# Antibody mutations at an acidic surface of a CdiI immunity protein

The binder, an antibody Fv, covers a patch of helices and adjoining loops on a CdiI immunity protein domain-containing protein from Bacillaceae. The patch is rich in acidic side chains, with leucine, tyrosine and tryptophan among them.

Target sequence: MKIKEEFKYLKYFYDGYYNQSYDDTLDDRFIDFKDLENDWWIQKLREDIRKLEQVFIQEDIEKWIEIEALVHEDSLRYLPFSFGEEFIKTAKRHLF

Starting Fv: VH: QVQLQESGPGLVKPSETLSLTCTVSGFTSPVYNDHWVRQAPGKGLEWLGVINKRGAHRYNTPFTSRLTISVDTSKNQFSLKLSSVTAADTAVYYCARSEDRAMVHWGQGTLVTVSS VL: EIVLTQSPDFQSVTPKEKVTITCRASQSVETVLHWYQQKPDQSPKLLIKHASQLHSGIPSRFSGSGSGTDFTLTINSLEAEDAATYYCQQTVQYPYTFGQGTKLEIK

All structures and outcomes here come from comparing computed models, not from measurements. Numbering is sequential along each chain. Binder residues are marked heavy or light, and unmarked residues belong to the target.

At the start, heavy CDR2 faces Asp28, Asp32 and Asp35, heavy CDR3 meets the loop at Glu37 and Asn38, and light CDR3 reaches from Leu36 to Trp41.

## 1. Heavy Arg101Glu

This design comes out far ahead of the start in the prediction and becomes the parent sequence. The CDR3 arginine hydrogen-bonds to the Glu37 backbone and rests against Glu37 and Asn38. Glutamate keeps only the Asn38 contact, while the backbone of light Thr91 gains a hydrogen bond to Asn38. That bond may help, but the contacts do not fully explain so large a gain.

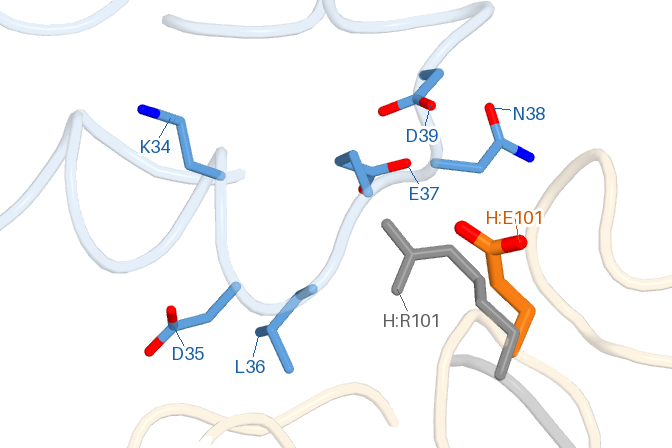
Heavy Arg101Glu, with the old side chain in gray, the new one in orange and target residues Lys34 to Asp39 in blue. Here and below, any dashes link polar atoms that lie close in one sampled model; the text counts only contacts that most of the models share.

## 2. Heavy Asn52Trp

Predicted affinity is far lower than for the parent sequence. The CDR2 asparagine hydrogen-bonds to both Asp32 and Asp35. Tryptophan makes neither bond and lies against Arg29, with the antibody docked differently. Its bulky ring probably cannot fit where the small amide sits.

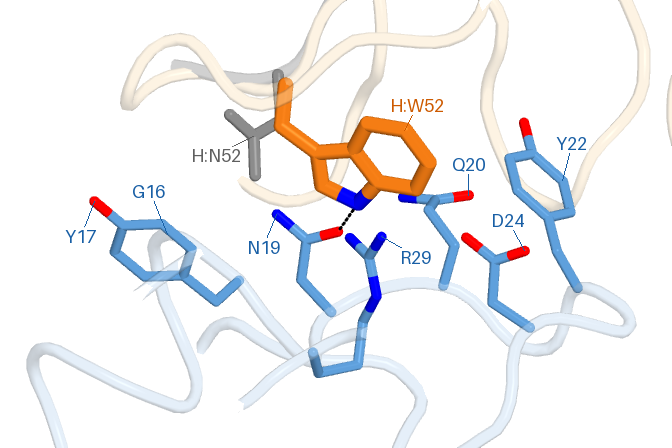
Heavy Asn52Trp near target Tyr17, Tyr22, Asp24 and Arg29, with the old binder laid onto the new pose.

## 3. Heavy Val31Asn + heavy Glu101Phe

The pair is predicted to be advantageous, and both mutations enter the parent sequence. Heavy position 31, in CDR1, has no lasting target contact with either side chain. At heavy 101, phenylalanine extends the contact from Asn38 alone to Leu36, Glu37 and Asn38. This broader packing is a plausible cause, although the design does not separate the two mutations.

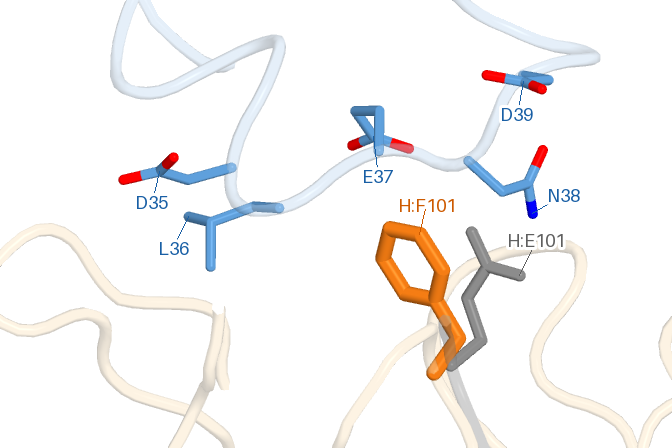
Heavy Glu101Phe beside target residues Asp35 to Asp39.

## 4. Heavy Phe101Trp

Tryptophan comes out behind in the prediction, so phenylalanine stays. The larger ring still covers Leu36, Glu37 and Asn38, and it also reaches Asp35. No lost contact accounts for the result, though the extra bulk may fit less comfortably.

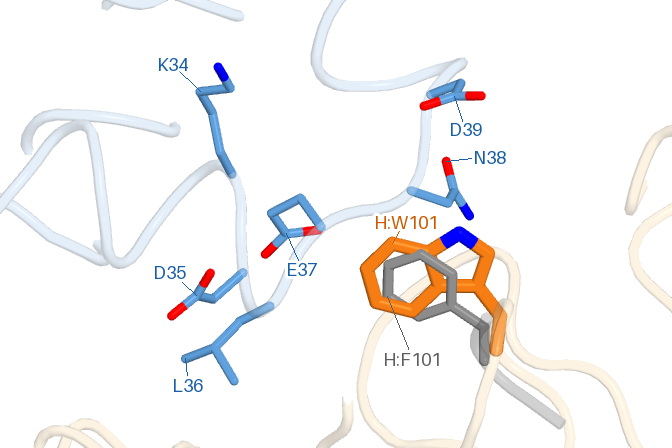
Heavy Phe101Trp with target residues Lys34 to Asp39.

## 5. Heavy Arg54Tyr + heavy Phe101Leu

Together these mutations are predicted to destabilize the complex severely. In the parent sequence, heavy Arg54 in CDR2 forms salt bridges with Asp24, Asp28 and Asp32, despite lying near Arg29. The variant cannot be placed reliably on the target, so its contacts are unknown. Losing the positive charge could be costly, as could losing the ring at heavy 101.

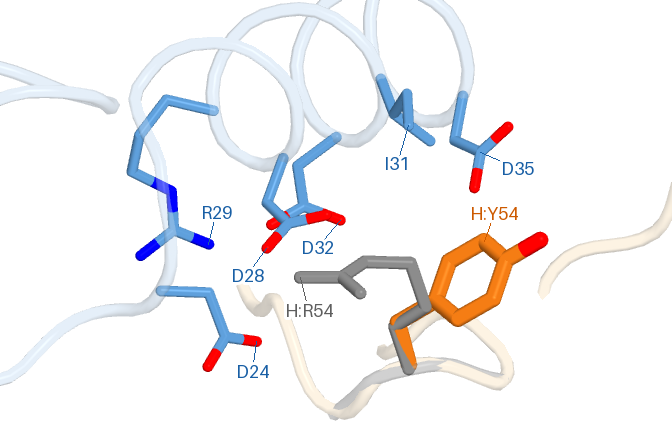
Heavy Arg54Tyr near target Asp24, Asp28, Arg29 and Asp32, with the variant laid onto the earlier design's pose.

## 6. Heavy His57Trp

The mutation is predicted to be tolerated, with essentially no change, and is not carried forward. Histidine and tryptophan both only graze Leu36, which suggests that this CDR2 side chain contributes little to the interface.

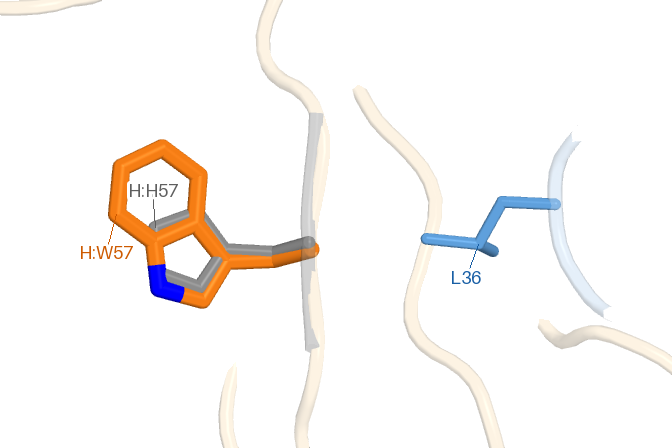
Heavy His57Trp and target Leu36.

## 7. Heavy Asn33Met + heavy His57Leu

This design falls far behind the parent sequence in the prediction. Heavy Asn33, in CDR1, hydrogen-bonds to the Asp35 backbone, whereas methionine leans on Leu36 instead. Leucine at heavy 57 remains at the fringe of Leu36.

Packing also changes across CDR2. Heavy Val50 loses its packing against Leu36, heavy Asn52 against Asp35 and heavy Arg54 against Asp32, while heavy Arg54 picks up Ile31 and heavy Ala56 picks up Leu36. The lost hydrogen bond and this rearrangement may explain the drop, but neither mutation is tested alone.

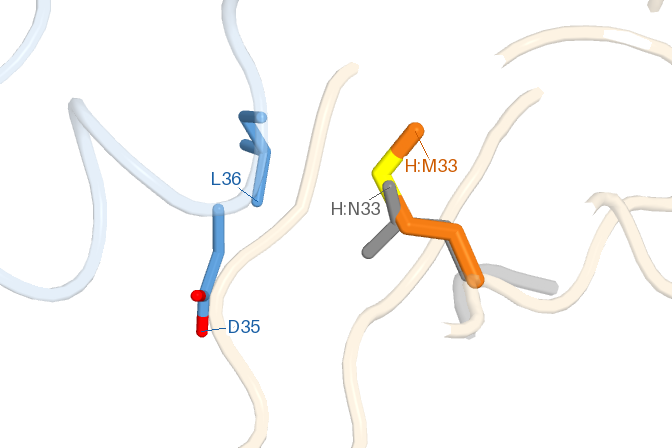
Heavy Asn33Met beside target Asp35 and Leu36.

## 8. Heavy Phe101His + light Tyr94Val

Predicted affinity is much lower with this pair. Histidine retains only Glu37 from the stretch that phenylalanine covers. Light Tyr94, in CDR3, hydrogen-bonds to the Leu36 backbone and lies against Leu36 and Glu37, while the shorter valine merely brushes Tyr12 and Glu37.

New hydrogen bonds join the heavy His57 backbone to Tyr22 and light Tyr96 to the Leu36 backbone. They apparently cannot make up for thinner packing from both chains.

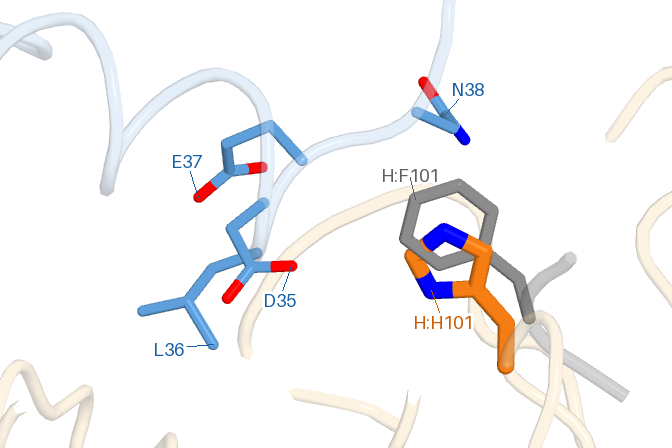
Heavy Phe101His with target residues Asp35 to Asn38.

## 9. Heavy Phe101Leu

On its own, this mutation is predicted to be highly damaging. Leucine touches Asn38 but gives up Leu36 and Glu37, and the backbone hydrogen bond from light Thr91 to Asn38 disappears. Hydrophobic character alone therefore seems insufficient here. The result also means that the drop in design 5 cannot be assigned to heavy Arg54Tyr alone.

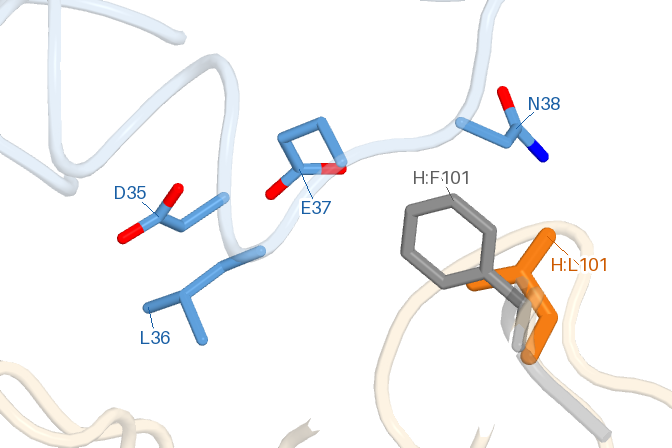
Heavy Phe101Leu next to target Asp35, Leu36, Glu37 and Asn38.

## 10. Heavy Phe101Tyr

The prediction puts tyrosine far behind phenylalanine. It adds a hydrogen bond to the Glu37 backbone and still contacts Glu37 and Asn38, but no longer Leu36. Accommodating the hydroxyl may draw the ring away from that leucine. The starting arginine has the same contact pattern and also fares poorly.

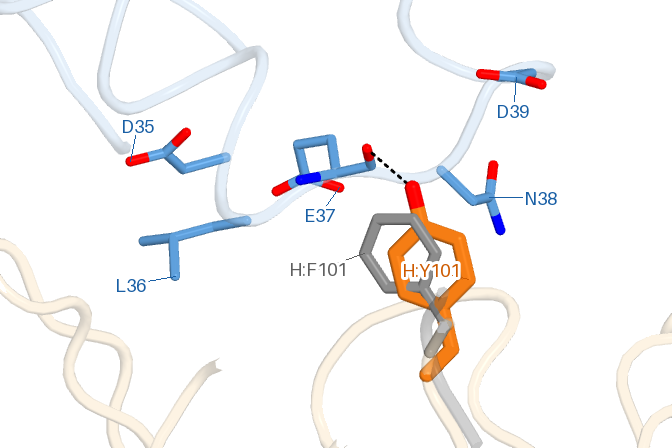
Heavy Phe101Tyr alongside target residues Asp35 to Asp39.

## 11. Heavy Asn33Lys + heavy Ala56Leu

The combination is predicted to destabilize the complex greatly. Lysine keeps the hydrogen bond to the Asp35 backbone, adds a salt bridge to Asp35 and presses against Asp35 and Leu36. In CDR2, leucine reaches Tyr17 and Leu36 as well as Asp32, the alanine's only partner. Heavy Asn52, however, loses its packing against Asp35. The two larger side chains may crowd a region that already fits closely.

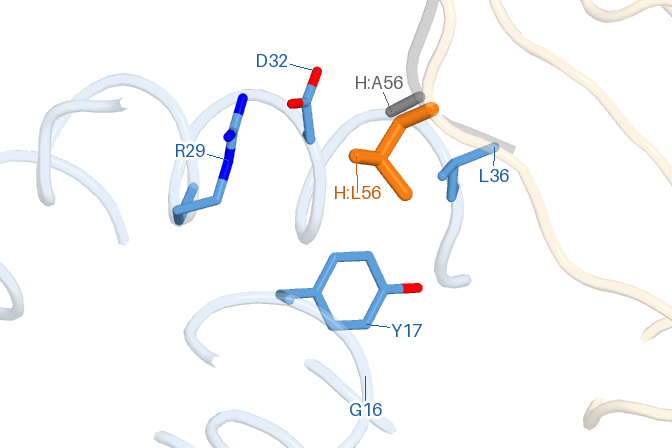
Heavy Ala56Leu among target Tyr17, Arg29, Asp32 and Leu36.

## 12. Heavy Asn52Gln

With glutamine, predicted affinity is far lower. The model finds no dependable placement for the antibody, so new contacts cannot be described. Glutamine carries the same amide one carbon farther out, which suggests that the hydrogen bonds to Asp32 and Asp35 depend on asparagine's shorter reach.

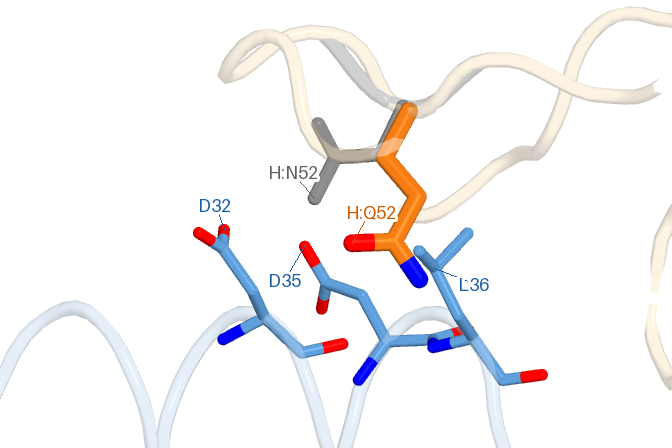
Heavy Asn52Gln near target Asp32, Asp35 and Leu36, with the variant laid onto the earlier design's pose.

## 13. Heavy Ala56Asp

Aspartate is predicted to be very damaging. Where alanine simply rests on Asp32, it brings a negative charge close to that carboxylate. It gains a salt bridge with Arg29 and contact with Leu36, but the antibody shifts and heavy Arg58 loses its hydrogen bond to Tyr12. Charge repulsion and added size are both plausible causes.

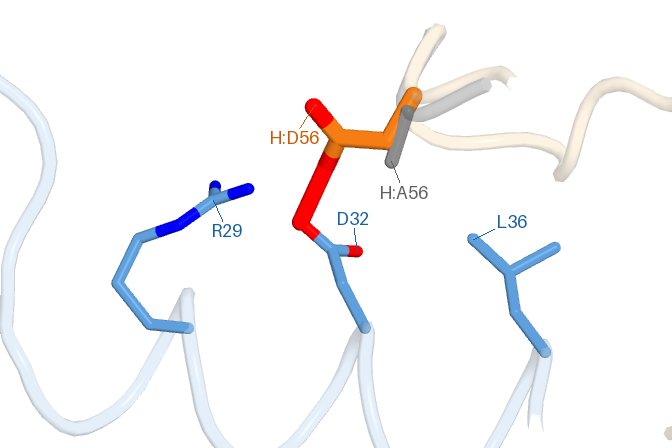
Heavy Ala56Asp with target Arg29, Asp32 and Leu36.

## 14. Light Val92Phe

Predicted affinity is higher, and the mutation joins the parent sequence. This CDR3 position hydrogen-bonds to Asn38 and Trp41 through its backbone, and both bonds survive the change of side chain. Phenylalanine adds packing against Trp40. This contact between aromatic rings probably outweighs the packing that heavy Arg54 loses against Asp32.

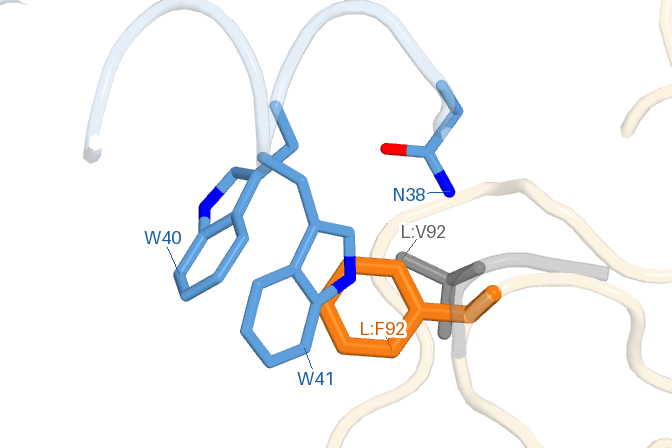
Light Val92Phe beside target Asn38, Trp40 and Trp41.

## 15. Light Thr91Ser

Serine comes out about level in the prediction, so the parent sequence keeps threonine. In that sequence, the CDR3 threonine makes only marginal contact with Asn38, while serine forms a backbone hydrogen bond to it. The bond also appears with threonine in earlier designs, so it does not seem to require serine.

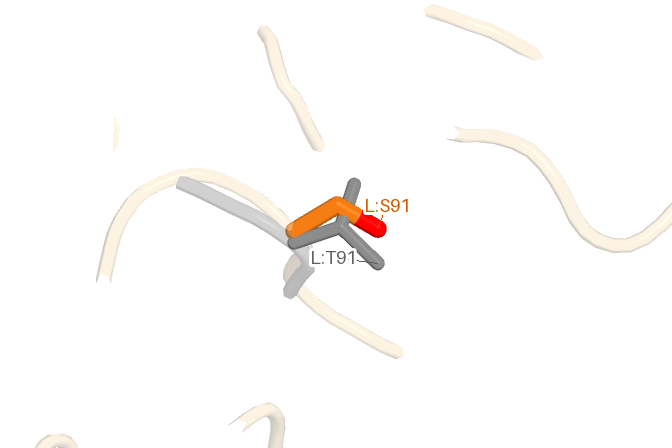
Light Thr91Ser, with no target residue close enough to be drawn.

## The resulting design

Design 14 is the best overall and comes out far ahead of the start in the prediction. It carries heavy Val31Asn + heavy Arg101Phe + light Val92Phe.

Final Fv: VH: QVQLQESGPGLVKPSETLSLTCTVSGFTSPNYNDHWVRQAPGKGLEWLGVINKRGAHRYNTPFTSRLTISVDTSKNQFSLKLSSVTAADTAVYYCARSEDFAMVHWGQGTLVTVSS VL: EIVLTQSPDFQSVTPKEKVTITCRASQSVETVLHWYQQKPDQSPKLLIKHASQLHSGIPSRFSGSGSGTDFTLTINSLEAEDAATYYCQQTFQYPYTFGQGTKLEIK

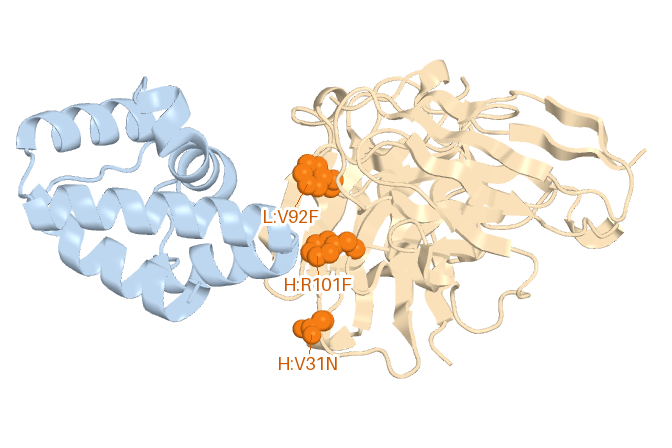
The whole final complex, with the target in pale blue, the binder in pale orange and the side chains that differ from the start as orange spheres.

## What this target wants from a binder

Along the acidic helix, the predictions favor short polar side chains: heavy Asn52 bonding to Asp32 and Asp35, and probably heavy Asn33 at the Asp35 backbone. Heavy 56 appears best kept small and uncharged. Heavy Arg54 pairs with Asp24, Asp28 and Asp32, and heavy Arg58 engages Glu37, Tyr12 and Tyr17, though neither arginine is tested alone.

From Leu36 to Trp41, the predictions favor well-fitted aromatic rings. Heavy Phe101 spans Leu36 to Asn38, light Phe92 meets Trp40, and light Tyr94, changed only as part of a pair, holds Leu36 and Glu37.

The predictions argue against lengthening heavy 52, placing an acid at heavy 56, or replacing heavy Phe101 with leucine, tyrosine or tryptophan. An extra hydrogen bond or salt bridge is a poor trade in these models when it disturbs the existing fit.